Antibody recognition of a Bacteroidota four helix bundle protein

A phenylalanine projecting from a helix marked the centre of the modelled site on this four helix bundle protein from a Bacteroidota bacterium. Aliphatic side chains lay beside it, with aspartates and arginines around them. The binder was an antibody Fv.

Target sequence: MASIRNFKKEVNQLTNEVISDCFIYLDLHPGENRNEVGKIISDTVKIRNEIIEKLNHPKDKENSKLLKKHYKKLAEKLYKEVHLSFERLSEISGRKK

Starting design: VH: DVQLQESGPSLVKPSQTLSLTCSVTGDTDGTLLWSWIRKFPGNRLEYMGFVYELGFTFYNPSLKSRISITRDTSKNQYYLDLNSVTTEDTATYYCANNMPKYWGQGTLVTVSA VL: DIVLTQSPATLSVTPGNSVSLSCRASQSISTRLHWYQQKSHESPRLLIKYASMSLSGIPSRFSGSGSGTDFTLSINSVETEDFGMYFCQQVANLHSTFGGGTKLEIK

A model of the two together, with the target as the first chain:
């Protein structure tokens, strides 16, 4: 319970950091790359909702070994997707105008 | 520029839902976040949350089970619903755009029996 | 939560003198901090965004500096219309928070 609660907090924190950086970009560059950065935001929201849903409704909730593997897989997905989202934003931010 | 105007009741009884409307006029082209902020007696400001284009919301964790922020793009309005209010919810409520640049004038809401 | 501590709580100043208002964050927020002025019976007014970025329509006597955890709003040669409350706001994450405010009043 406490470990899952802490992981949900981490999911929200990391995805909110991506979303917050996207909003800062849009505020600093009005009208620039709005659709592309908006896509990063929407993708990040989808990733968060998918991970939270799978944390709330695990398939093998009565098998603690399989449950731990499930959570490890979700953590790997979280870190990978957050990393890729920051790379997408960094690529957009580095373009010459 | 964007102009924002709060409307709704000035008095709400404890346990009821506080419902406010923000009416928006002007150039909304640069607005991404539709926010609510409140100022308590004693000058403490609290960011309540926002709705982003077409449904993504963020709510202050202290309010999450009680707050809903929604938007009706066809009316150029967005809304605050705060459930189960107590006298500690007495505050001046502001709508604001983004994080934020333009603020409404504010509306004092008193929660009293 | 990221806590912002503003100091002093009240600052008394004679018009024409310069002042500095402090905002300290409980963790690094880079430059993701805004400053607002709120006079009696008015809505907050954005003075400085992202620690040091000036805004059109804001008098040049207002300036901001700092990064990380320590931030300063400077007002050169305070004018009588500057008296009121000043708030800092962090925008480092979506759970944005405000400082407790500094009241600037006539000495």

Binder residues carry the prefix VH or VL and are numbered sequentially along each chain; unprefixed residues, such as the central Phe23, belong to the target. All structures and outcomes came from computation, and none was measured in an assay. Each step applied swaps to the parent, the best design up to that point.

1. VH D29A and M99R were combined with VL M53Q and V91A. The backbone of VH Asp29 had hydrogen-bonded to Arg34, VL Met53 had rested on Leu28, VL Val91 had grazed Ser20 and Ile24, and VH Met99 had lacked a steady partner. Following these swaps, the predicted complex was far less stable. No reliable pose emerged to suggest a cause, and the starting design remained the parent.

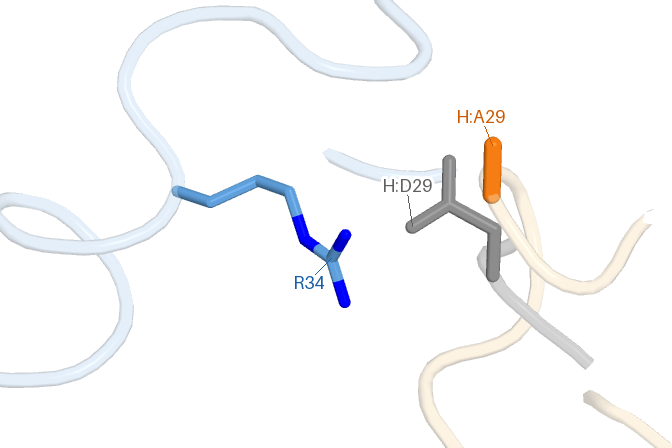
VH D29A beside Arg34, with the old side chain gray, the new one orange and target residues blue. Dashes in these pictures mark polar contacts in a single prediction; the description keeps to bonds found in a majority of the models.

2. VH F56Y and VL R32Y introduced tyrosines. VH Phe56 had packed against Ile19, Val45 and Arg48, while VL Arg32 had paired with Asp21 and leaned on Ile24. The variant was predicted to engage the target much less strongly than the parent. The pose shifted, and although VH Tyr56 added hydrogen bonds to Asn16 and Arg48, neutral VL Tyr32 could not preserve the salt bridge, a plausible part of the cost.

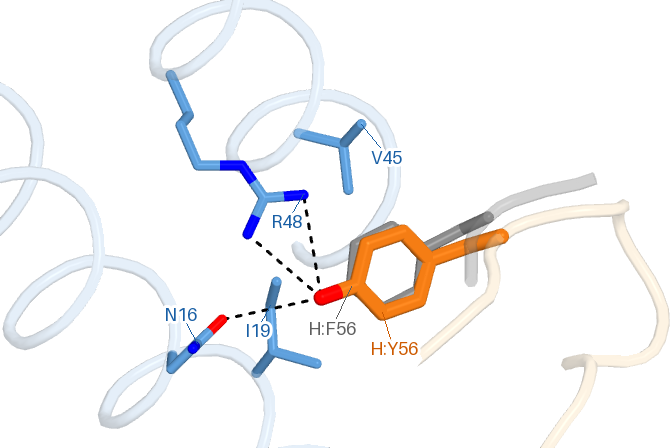
VH F56Y with Asn16, Ile19, Val45 and Arg48.

3. VH G30H replaced a glycine that had brushed Arg34, and VL R32K replaced the arginine contacting Asp21 and Ile24. Predicted binding improved, and this variant became the parent. VL Lys32 retained both the salt bridge and the packing, while VH His30 lightly touched Pro30, Gly31 and Arg34. Lysine apparently met the need for a cation, though the gain could have come from either swap.

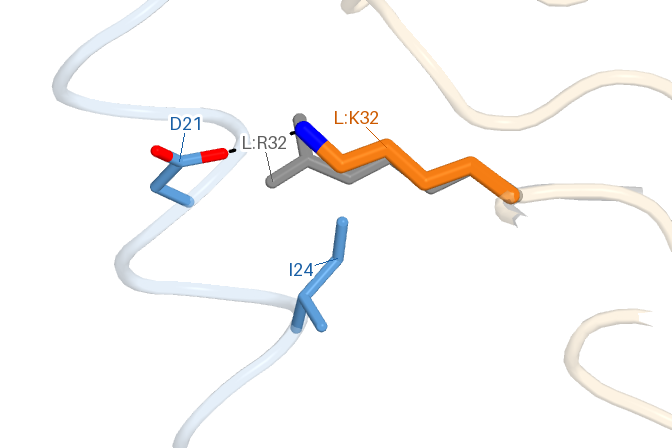
VL R32K with Asp21 and Ile24.

4. VH F50I, Y52D and F56Y accompanied VL K32H. The VH aromatics had together covered Phe23, Ile41, Ile19 and Val45, and VL Lys32 had contacted Asp21 and Ile24. Given these swaps, the variant was expected to fall far short of the parent. In a shifted pose, VH Ile50 lost steady contact, VH Asp52 bonded to Ser42, VH Tyr56 met Ser42 and Lys46, and VL His32 bonded to Glu17. VL Tyr50 also left Asp27 and Leu28. The new polar contacts probably could not repay the lost hydrophobic cover and salt bridge.

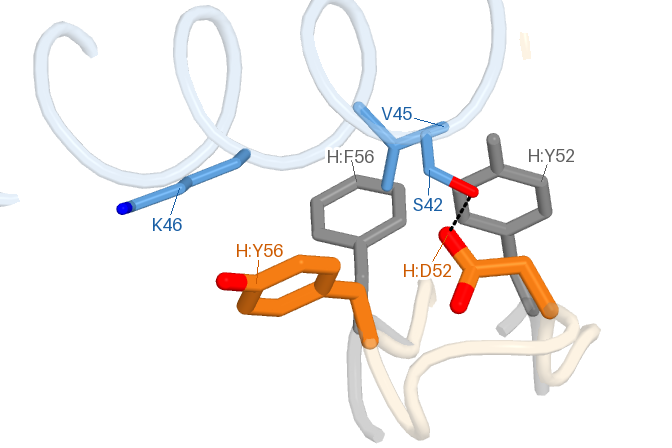
VH F56Y and Y52D with Ser42, Val45 and Lys46, the old binder superposed on the new pose.

5. VH L32E changed a leucine lying against Leu26 and Arg34, and VL M53Y changed the methionine on Leu28. The modelled complex was about as stable as before, and the parent was kept. VH Glu32 preserved the packing and added a salt bridge to Arg34, and the VL Val91 backbone bonded to Ser20, but VL Tyr53 found no steady partner. Gains and losses may have cancelled.

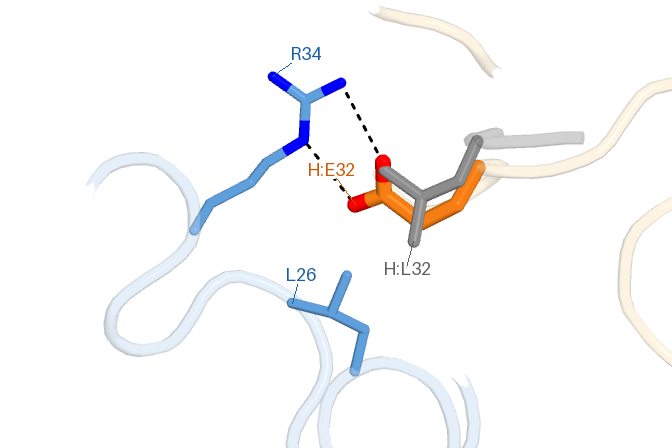
VH L32E with Leu26 and Arg34.

6. VH F50Y was joined by VL M53W, A92N and L94T. VH Phe50 had contacted Phe23, VL Met53 had covered Leu28, VL Ala92 had skimmed Ser20, and VL Leu94 had nestled among Asn16, Ile19, Ser20 and Phe23. Predicted engagement was much weaker than the parent's. VH Tyr50 stayed on Phe23, but VL Trp53 and VL Asn92 made only glancing contacts. VL Thr94 bonded to Asn16 and no longer reached Phe23, while VH Phe56 lost Ile19. Loosened hydrophobic packing probably contributed.

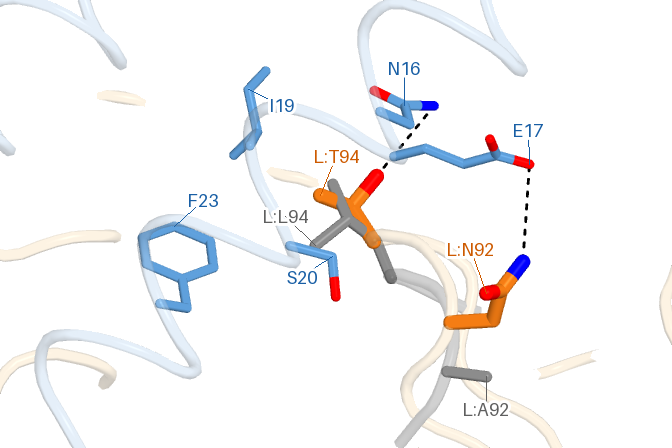
VL L94T and A92N with Asn16, Glu17, Ile19, Ser20 and Phe23.

7. VL Y50F and N93T came next. VL Tyr50 had lain across Ile24, Asp27 and Leu28 while hydrogen-bonding to Asp27; VL Asn93 had only grazed Ser20. Binding with these swaps worsened in the model. VL Thr93 still grazed Ser20 and VL Phe50 kept the packing, but the hydrogen bond disappeared, as did a salt bridge from VL Lys49 to Asp27. The tyrosine hydroxyl may therefore have helped organize the contacts around this carboxylate.

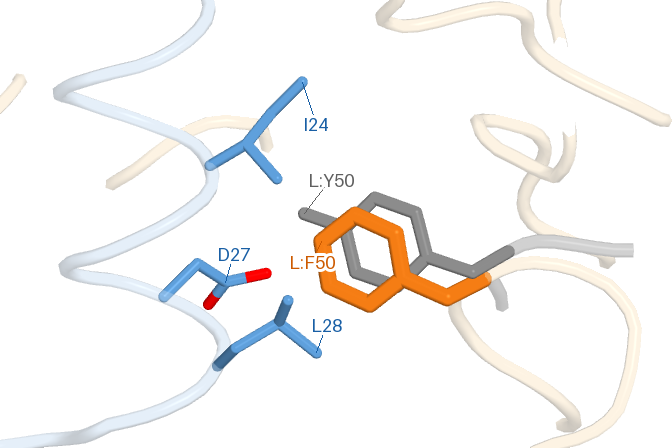
VL Y50F with Ile24, Asp27 and Leu28.

8. VH D29N altered the residue whose backbone held Arg34, and VL L94K altered the leucine spanning Asn16, Ile19, Ser20 and Phe23. The variant was expected to bind far less well than the parent. VH Asn29 retained the backbone bond. VL Lys94 bonded to Asn16 and, through its backbone, Ser20, but left Ile19 and Phe23, and VH Phe56 again lost Ile19. A charged side chain seemed poorly suited to this nonpolar patch, although removing the VH charge may also have mattered.

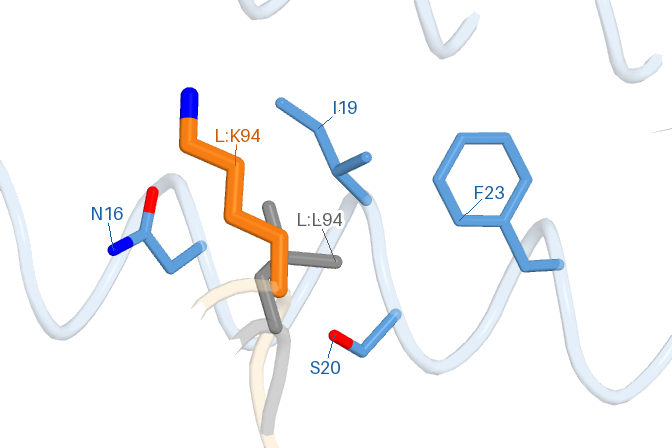
VL L94K with Asn16, Ile19, Ser20 and Phe23.

9. VH Y52F and F56D changed the rings resting, respectively, on Phe23 and Ile41 and on Ile19 and Val45. Following the swaps, the computed complex was less stable. VH Phe52 kept its partners and added Gly38, whereas VH Asp56 retained only Val45, and VL Leu94 lost Ser20. The aspartate was the likelier liability, since it put a small, charged group against aliphatic side chains.

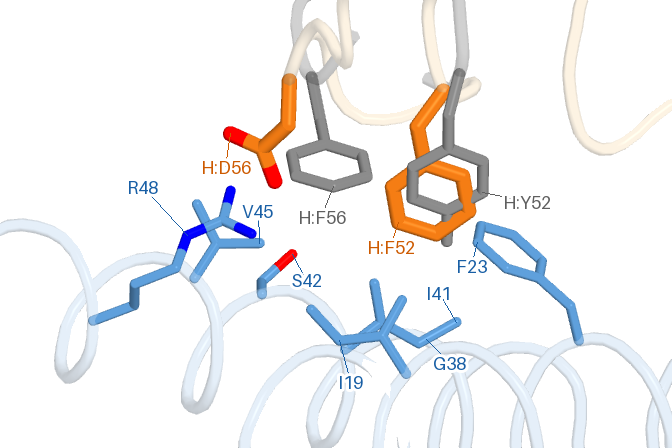
VH Y52F and F56D with Ile19, Phe23, Gly38, Ile41 and Val45.

10. VL K49A replaced the framework lysine paired with Asp27, and VL N93L replaced the asparagine near Ser20. The variant engaged the target less strongly than the parent in the prediction. Neither new side chain made steady contact. Loss of the salt bridge was the simplest explanation, and agreed with step 7.

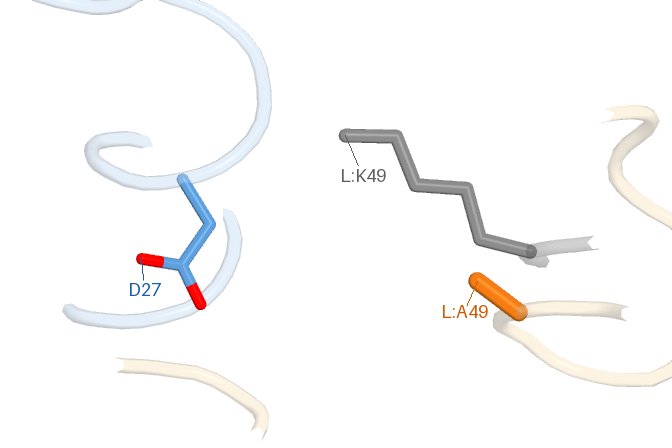
VL K49A with Asp27.

11. VH Y52S was combined with VL K49P, Y50M and N93V. VH Tyr52 had covered Phe23 and Ile41, VL Lys49 and VL Tyr50 had both bonded to Asp27, and VL Asn93 had brushed Ser20. Predicted binding worsened sharply, and the complex could not be modelled with confidence. Removing a central ring along with these bonds to Asp27 was plausibly too costly, and proline may have strained the backbone.

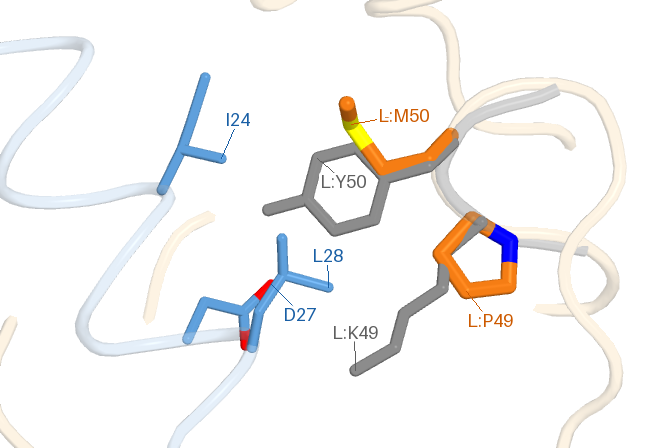
VL Y50M and K49P with Ile24, Asp27 and Leu28, the variant superposed on the parent's pose.

12. VH L32Y replaced the leucine on Leu26 and Arg34, and VL L94N replaced the one spanning Asn16, Ile19, Ser20 and Phe23. Given this pair, the variant was expected to roughly equal the parent, which was retained. VL Asn94 contacted only Asn16, but VH Tyr32 packed against Phe23, Leu26 and Asp27 and bonded to the Phe23 backbone. VH His30 also bonded to the Gly31 backbone. These gains may have offset the missing leucine, compensation that steps 6 and 8 apparently lacked.

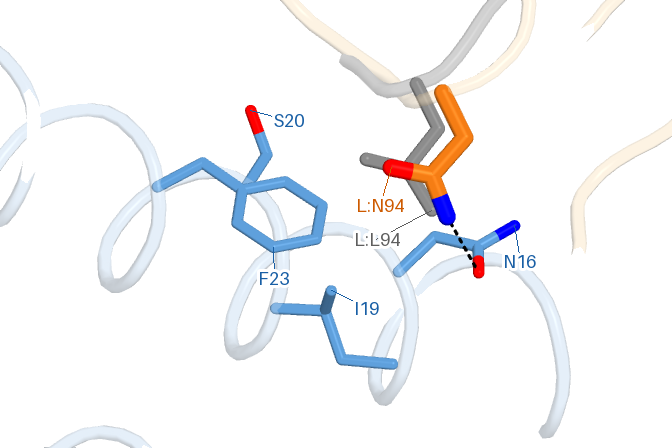
VL L94N with Asn16, Ile19, Ser20 and Phe23.

13. VH L32K, F56S and M99N accompanied VL Y50F. VH Leu32 had touched Leu26 and Arg34, VH Phe56 had covered Ile19 and Val45, VH Met99 had by now reached Phe23, and VL Tyr50 had bonded to Asp27. The predicted complex was far less stable and had no dependable pose. Lost hydrophobic bulk, the missing hydroxyl and a cation near Arg34 could each have contributed.

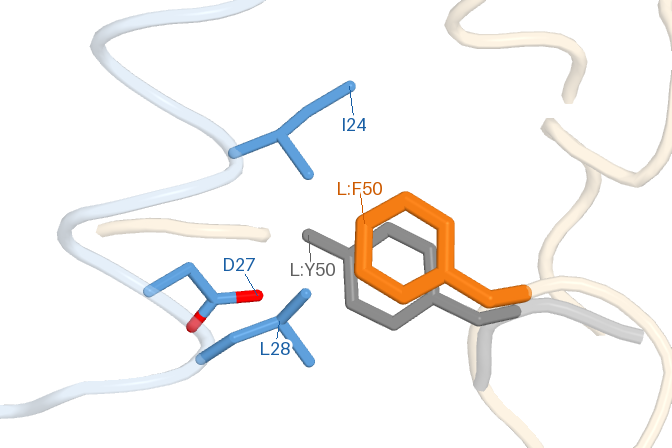
VL Y50F with Ile24, Asp27 and Leu28, the variant superposed on the parent's pose.

14. VH L32V and K101E were combined with VL L55M and H95N. Only VH Leu32 had made steady contact, with Leu26 and Arg34. The variant was predicted to engage the target more strongly than the parent and took its place, carrying all four swaps forward. VH Val32 only skimmed those residues, and the other new side chains had no steady partners, so their contacts did not explain the gain.

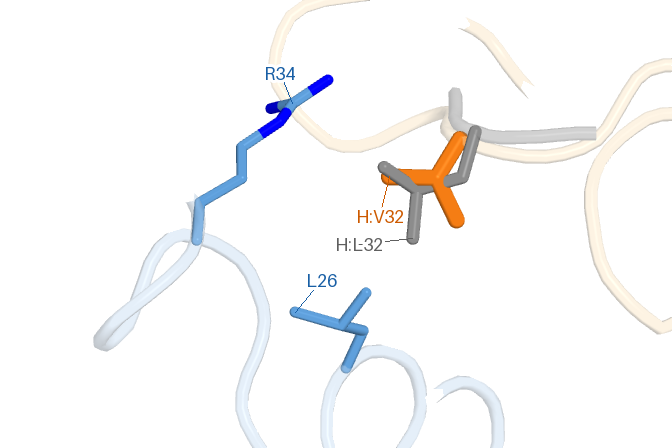
VH L32V with Leu26 and Arg34.

15. The reversions VH H30G and V32L joined VH M99R and VL M53Q. VH His30 had rested on Pro30, VH Val32 near Leu26 and Arg34, VH Met99 on Ile24 and Asp27, and VL Met53 on Leu28. Modelled binding worsened. VH Leu32 regained its packing, but VH Gly30 lost contact and VL Gln53 scarcely reached Leu28. VH Arg99 grazed Ser20 and Phe23 without pairing with Asp27, and VH Phe56 lost a contact with Phe23. Thinner packing overall was the probable cause.

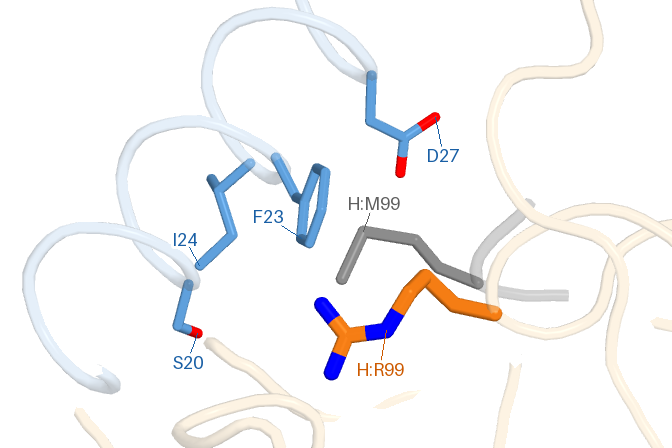
VH M99R with Ser20, Phe23, Ile24 and Asp27.

16. VH L33K, F50Y and L54I were paired with VL L94I. VH Leu33, VH Phe50 and VL Leu94 had all pressed against Phe23, while VH Leu54 had brushed Gly38 and Ser42. The variant was expected to fall far short of the parent, and no trustworthy pose was found. Placing lysine against Phe23 was a likely penalty, though the swaps could not be separated.

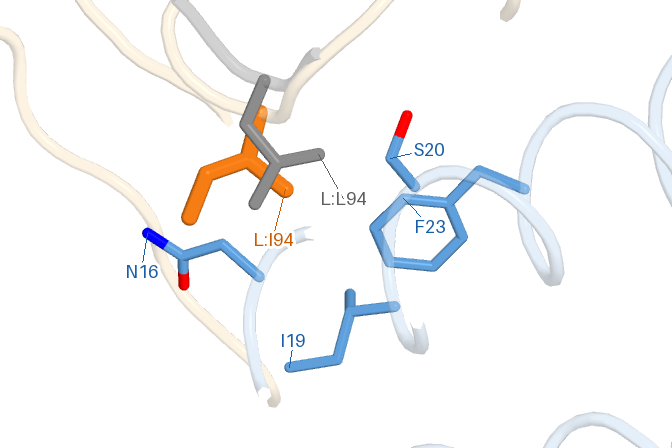
VL L94I with Asn16, Ile19, Ser20 and Phe23.

The best design overall came from step 14 and carried VH G30H, L32V and K101E with VL R32K, L55M and H95N. Its interface was confidently modelled, and its predicted binding far surpassed that of the starting design.

Final design: VH: DVQLQESGPSLVKPSQTLSLTCSVTGDTDHTVLWSWIRKFPGNRLEYMGFVYELGFTFYNPSLKSRISITRDTSKNQYYLDLNSVTTEDTATYYCANNMPEYWGQGTLVTVSA VL: DIVLTQSPATLSVTPGNSVSLSCRASQSISTKLHWYQQKSHESPRLLIKYASMSMSGIPSRFSGSGSGTDFTLSINSVETEDFGMYFCQQVANLNSTFGGGTKLEIK

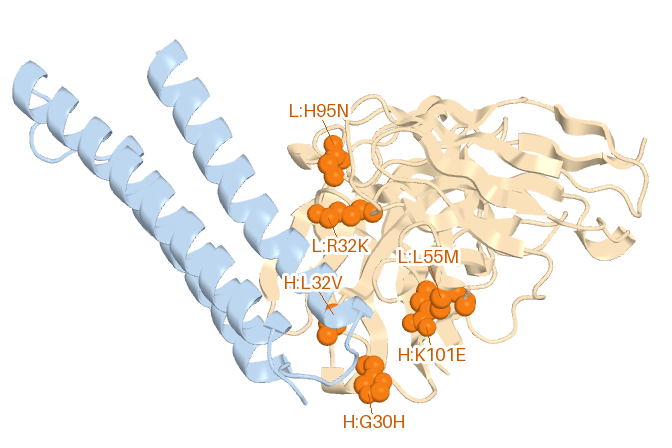
The final complex, with the target pale blue, the binder pale orange and side chains differing from the start as orange spheres.

The predictions favored a hydrophobic enclosure for Phe23 and nearby Ile19, Ile41 and Val45, built from aromatics at VH 50, 52 and 56 and leucines at VH 33 and VL 94. Beside it, they favored a cation at VL 32 for Asp21, and VL Lys49 with the hydroxyl of VL Tyr50 for Asp27. Methionines at VH 99 and VL 53 covered Ile24 and Leu28, VH His30 met Pro30, and Arg34 was held by VH Glu53 and the backbones of VH Asp29 and VH Thr31. VH 32 accommodated varied side chains. Although no swap was tested alone, the predictions argued against stripping either aspartate of its partners, or trading central hydrophobic residues for small, polar or charged ones without replacing their packing.